The target was the DUF2922 domain-containing protein from Allisonella histaminiformans.

Target sequence: MAETKKLKMVFSTDANTHLNLTIPNPKEGLTLAGAREAATSMIPVLMTSKGAKAAALDRAVLVTTTEEELQ

Starting antibody Fv, numbered sequentially along each chain: VH: QVQLVQSGPEVKKPGASVKVSCKASGYFGDIGGISWVRQAPGQGLEWLGWIMPNTGETNYAQKFQGRVTMTTDTSTSTASMELRSLRSDDTAVYYCARRLPFTIPEEPPLEISLLDPWGQGTLVTVSS VL: DIQMTQSPVSLSASVGDRVTITCRASQSIGKNLNWYQQKPGRAPKLLIYYASLPRTGGPSRFSGRGSETEFSLTISSLQPEDFATYYCQQTNKYPTTFGQGTKLEIK

All structures and binding changes here were predicted by a model, not measured.

## Heavy I104→E

Our first variant, heavy I104→E, scored far below the starting design. This CDR-H3 isoleucine had only grazed target L19, N20 and L21. The glutamate variant could not be placed reliably on the target, and those faint contacts hardly explained such a drop.

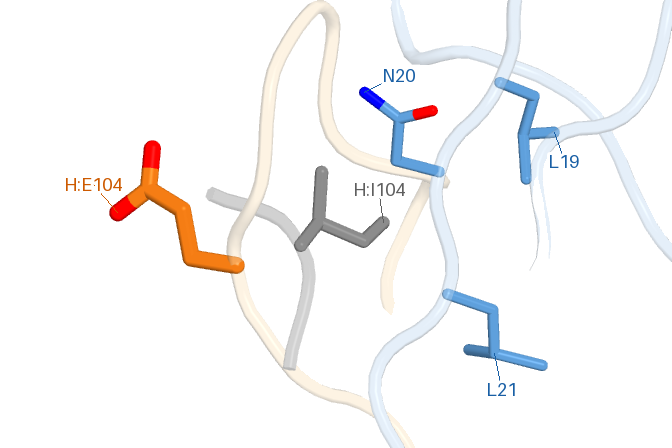
Heavy I104→E near target L19, N20 and L21, with the old side chain gray, the new one orange and target residues blue. These views use one predicted model apiece and draw its polar contacts as dashes; a bond that most other predictions lack is treated as absent in the text.

## Heavy Y27→E/L100→V

Next came heavy Y27→E/L100→V, which landed far below the start. In CDR-H1, Y27 had rested against target E37, A38 and S41, while L100 in CDR-H3 met target M42. No dependable pose emerged. Glutamate may have repelled target E37, or valine may have been too short to reach M42.

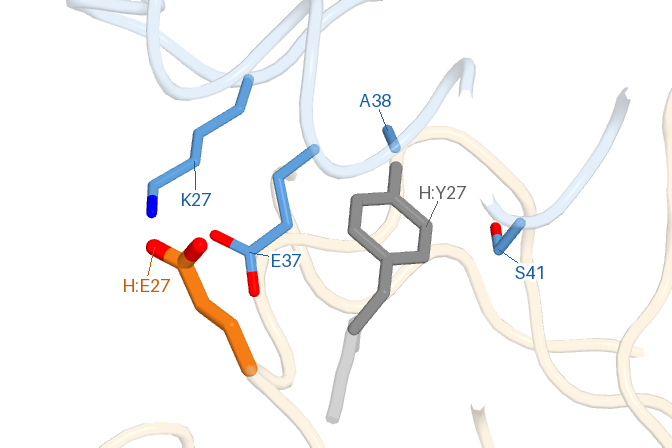
Heavy Y27→E beside target K27, E37, A38 and S41.

## Heavy I104→S

Back in CDR-H3, heavy I104→S scored below the start, with an uncertain pose. Both polar replacements had now cost something, although the isoleucine only skimmed target L19 to L21. Perhaps its job was to support the loop's shape.

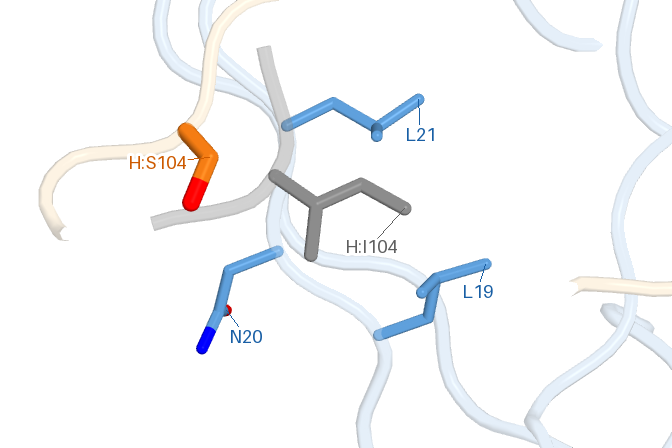
Heavy I104→S beside target L19, N20 and L21.

## Heavy R98→T/L114→Y

With heavy R98→T/L114→Y, the design fell far below the start. At opposite ends of CDR-H3, R98 had hydrogen-bonded to the backbone and side chain of target S41, and L114 had leaned on target V45. Threonine may have lacked the reach, or tyrosine the room, but the complex was too uncertain to tell.

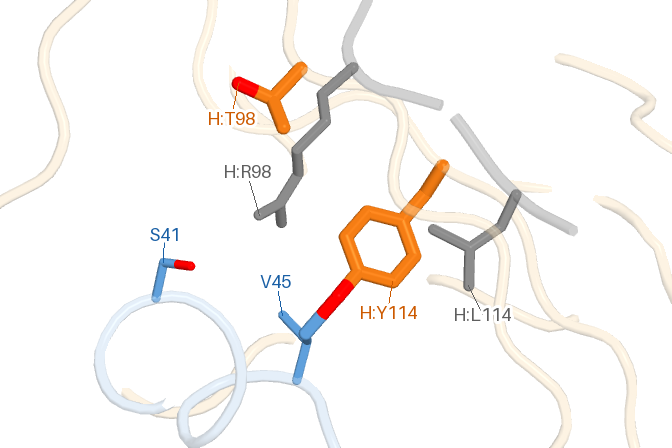
Heavy R98→T/L114→Y with target S41 and V45.

## Heavy Y27→R/I31→F

The CDR-H1 pair heavy Y27→R/I31→F came in below the start. Y27 had lain along the target helix at E37, A38 and S41, and I31 had nestled among target I23, A38 and M42. You might expect arginine to suit E37, but no trustworthy pose supported that, and phenylalanine may have crowded isoleucine's spot.

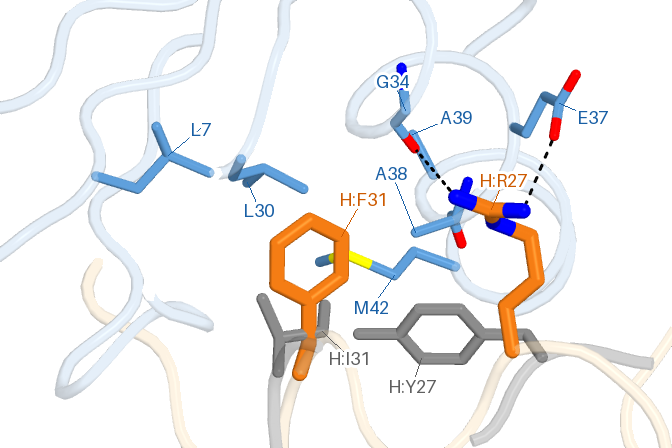
Heavy Y27→R/I31→F among target L30, E37, A38 and M42.

## Light R55→Y

On the other chain, light R55→Y scored far below the start. This CDR-L2 arginine had touched target P44 and V45 and hydrogen-bonded to the P44 backbone. A rigid ring plausibly made a poor substitute for a flexible, charged side chain, though its placement remained unresolved.

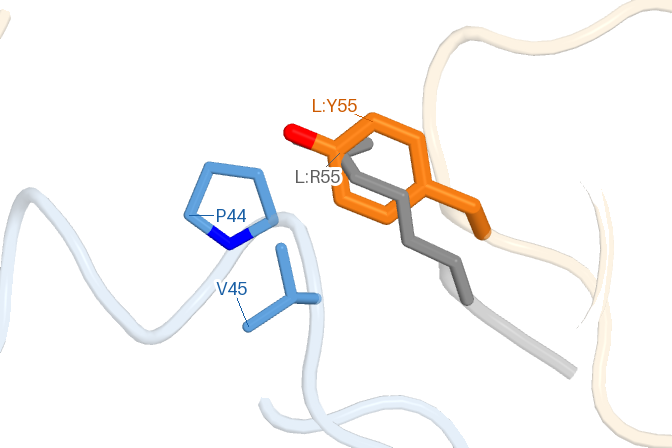
Light R55→Y beside target P44 and V45.

## Heavy I31→W/light Y49→W

Heavy I31→W/light Y49→W finished far below the start. Heavy I31 had occupied a hydrophobic patch, while light Y49, a framework residue, had pressed on target V45 and hydrogen-bonded to the backbone of V45 and M47. Tryptophan's bulk at either site, or the missing hydroxyl, could have been responsible; there was no reliable structure to consult.

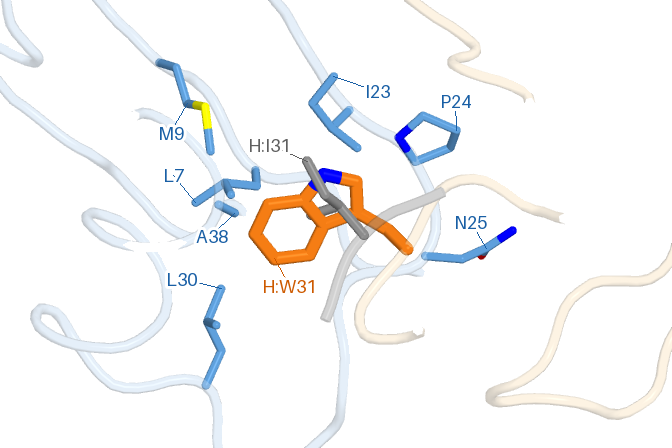
Heavy I31→W among target L7, I23, L30 and A38.

## Heavy F102→I

What about heavy F102→I? It scored far below the start and gave no convincing pose. The CDR-H3 phenylalanine had spanned target L21 and L46, so being hydrophobic was apparently not enough without the ring's size and shape.

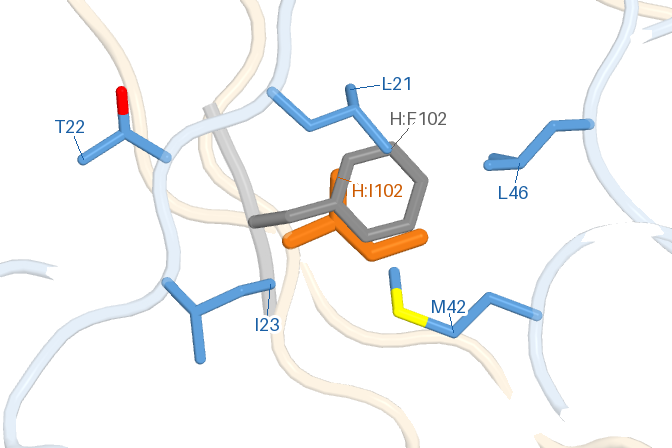
Heavy F102→I near target L21, M42 and L46.

## Heavy F102→Q/light T56→Q

The variant heavy F102→Q/light T56→Q ended below the start. It removed the ring lying between those target leucines, along with a CDR-L2 threonine that had hydrogen-bonded to the target backbone from P44 to L46. With the pose in doubt, neither swap could be singled out.

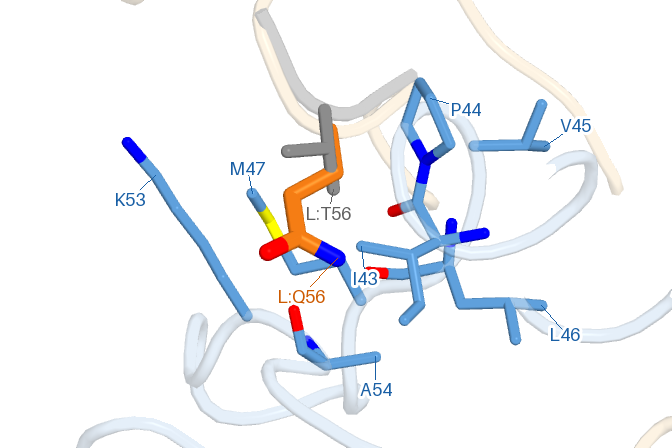
Light T56→Q, laid onto the earlier design's pose, near target P44, V45, L46 and K53.

## Heavy P101→N/light L53→R

Heavy P101→N/light L53→R scored far above the start and became the current lead. In CDR-L2, leucine had simply touched target S49, whereas arginine lay against target M47 and hydrogen-bonded to its backbone. In CDR-H3, proline's packing against target P24 gave way to asparagine's glancing contact with I23 and P24. Heavy D30 also no longer sat near the like charge of target E37. Arginine's long reach to a backbone oxygen offered a plausible explanation, but neither swap was tested alone.

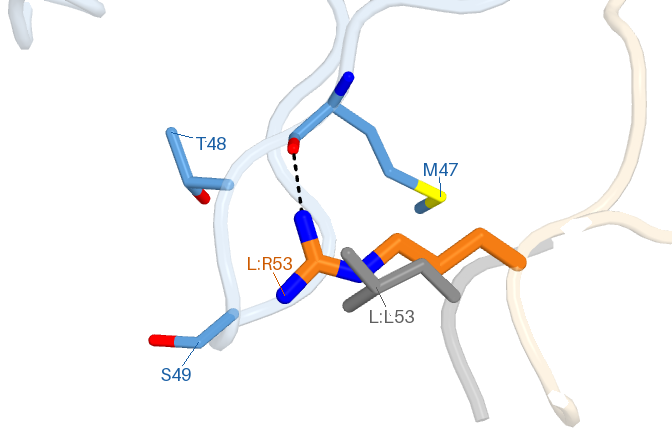
Light L53→R beside target M47, T48 and S49.

## Heavy F102→A

Heavy F102→A dropped far below the current lead. The ring had contacted target L21, M42 and L46; alanine reached only L21. Farther away, heavy D30 lost its salt bridge and backbone hydrogen bond to target K27. New contacts elsewhere did not compensate, suggesting that the ring helped seat the whole interface.

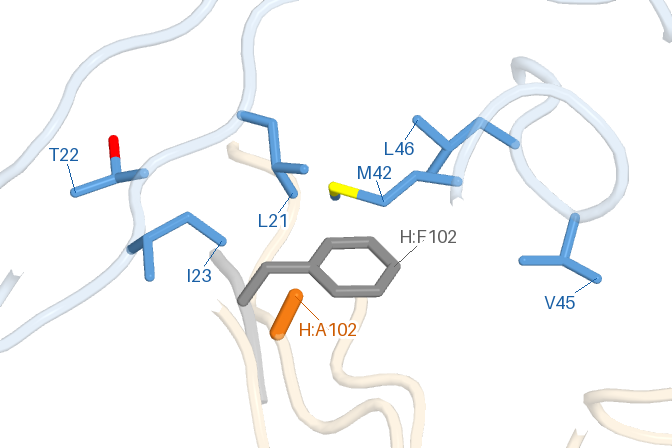
Heavy F102→A among target L21, M42, V45 and L46.

## Light R55→F

Light R55→F left the design far below the current lead. Arginine had contacted target P44, and phenylalanine touched both P44 and V45, but light Y49 lost a hydrogen bond to the target L46 backbone. Together with the tyrosine result, this suggested that aromatic rings suited the position poorly, even when they added packing.

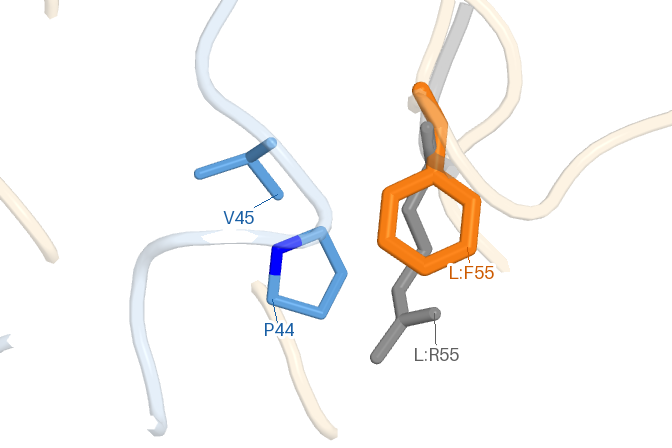
Light R55→F beside target P44 and V45.

## Heavy D30→A/M52→N

Heavy D30→A/M52→N scored above the current lead, and both swaps were carried forward. Alanine in CDR-H1 kept the backbone hydrogen bond to target K27 but gave up aspartate's packing and salt bridge. In CDR-H2, asparagine brushed target N25, where methionine had made no lasting contact. Light Y49 also lost its bond to the target M47 backbone. These contacts did not explain the gain, though the salt bridge was evidently dispensable.

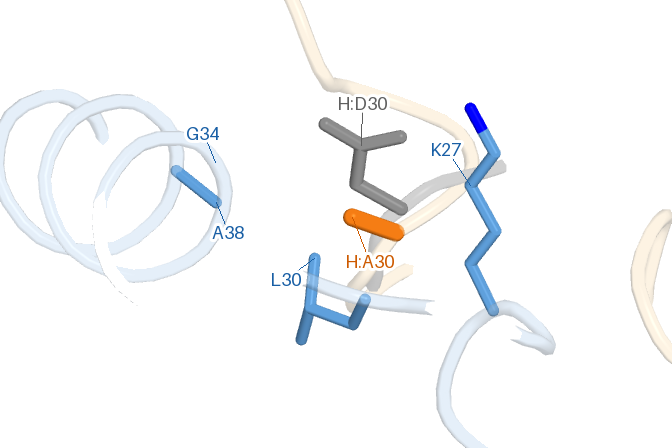
Heavy D30→A near target K27, L30, G34 and A38.

## Heavy P105→E

The single swap heavy P105→E rose above the current lead and took its place. Like proline, this CDR-H3 glutamate rested on target N20, but it added a backbone-to-backbone hydrogen bond there and a further bond to target T22. Proline has no backbone NH to donate, so replacing it probably helped the loop pair with the target strand. Heavy E106 and light R53 also gained hydrogen bonds to target S49.

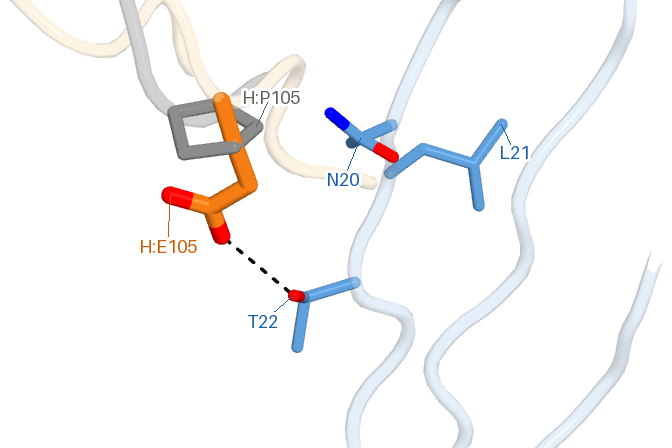
Heavy P105→E along target N20, L21 and T22.

## Heavy A30→L/T103→Q

Heavy A30→L/T103→Q scored below the current lead. Leucine spread across target K27, L30, G34 and A38, but the backbone hydrogen bond to K27 disappeared. In CDR-H3, glutamine preserved threonine's backbone pairing with target T22. Extra packing may have been a poor trade for the lost bond, or the loop may have missed threonine's preference for an extended shape.

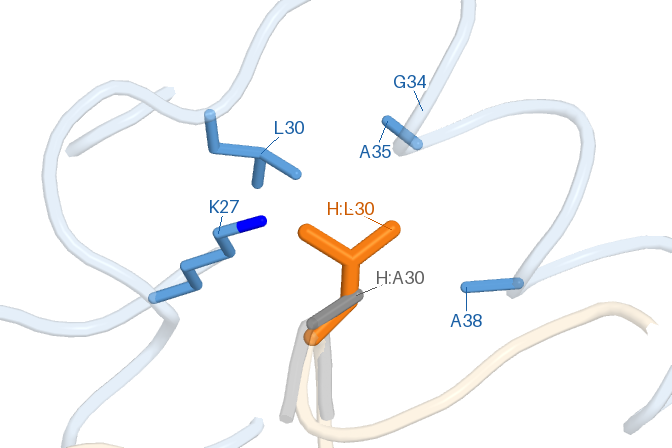
Heavy A30→L among target K27, L30, G34 and A38.

## Heavy G29→Y/E105→S

Heavy G29→Y/E105→S came out about level with the current lead and was not kept. In CDR-H1, glycine had grazed target K27, and tyrosine found no consistent partner. Serine retained the packing and backbone bond with target N20 while losing the bond to target T22. That hinted that backbone pairing mattered more than glutamate's side chain, although the two swaps could have offset each other.

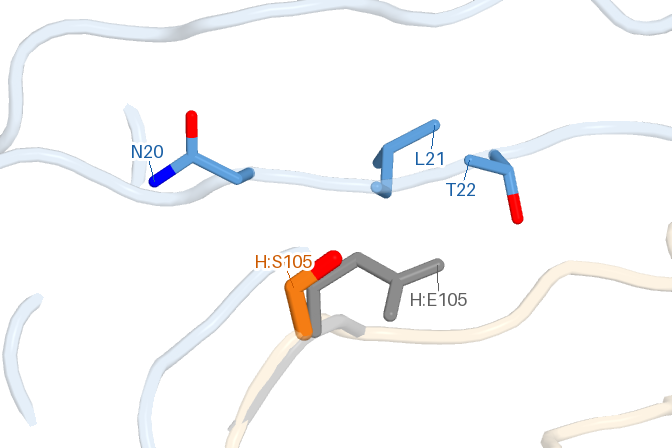
Heavy E105→S along target N20, L21 and T22.

## What the predictions favored

The best design carried heavy D30→A/M52→N/P101→N/P105→E and light L53→R. It scored far above the start, with a confidently predicted interface.

Final sequence: VH: QVQLVQSGPEVKKPGASVKVSCKASGYFGAIGGISWVRQAPGQGLEWLGWINPNTGETNYAQKFQGRVTMTTDTSTSTASMELRSLRSDDTAVYYCARRLNFTIEEEPPLEISLLDPWGQGTLVTVSS VL: DIQMTQSPVSLSASVGDRVTITCRASQSIGKNLNWYQQKPGRAPKLLIYYASRPRTGGPSRFSGRGSETEFSLTISSLQPEDFATYYCQQTNKYPTTFGQGTKLEIK

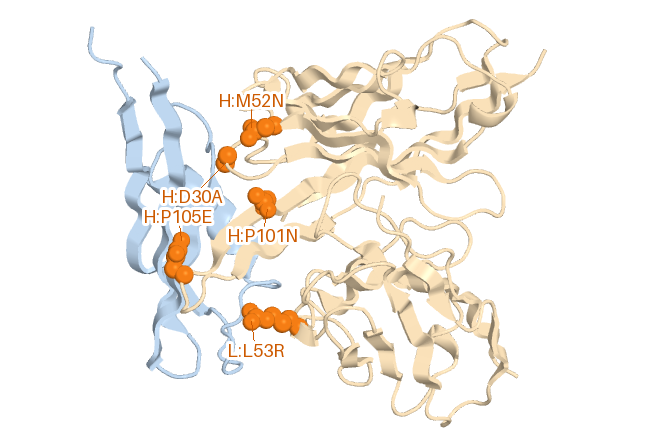
The final complex, with the target pale blue, the binder pale orange and side chains changed from the start as orange spheres.

So what did this target want? The predictions favored a closely fitted hydrophobic center: phenylalanine at heavy 102 against target M42, V45 and L46, flanked by aliphatic heavy I31, L100 and L114. Around it, they favored hydrogen bonds to the target backbone. Heavy T103 and a non-proline residue at heavy 105, glutamate or serine, paired with target T22 and N20, while a small alanine at heavy 30 paired with target K27. Heavy R98 reached target S41, and light Y49, R53 and T56 held the target's P44 to S49 loop, with arginine preferred at light 55.

The clearest things to avoid were smaller side chains at heavy 102, aromatics at light 55 and polar residues at heavy 104. Larger hydrophobic residues at heavy 30 and 31 and charges at heavy 27 also looked unfavorable in the predictions, though that evidence came only from paired swaps.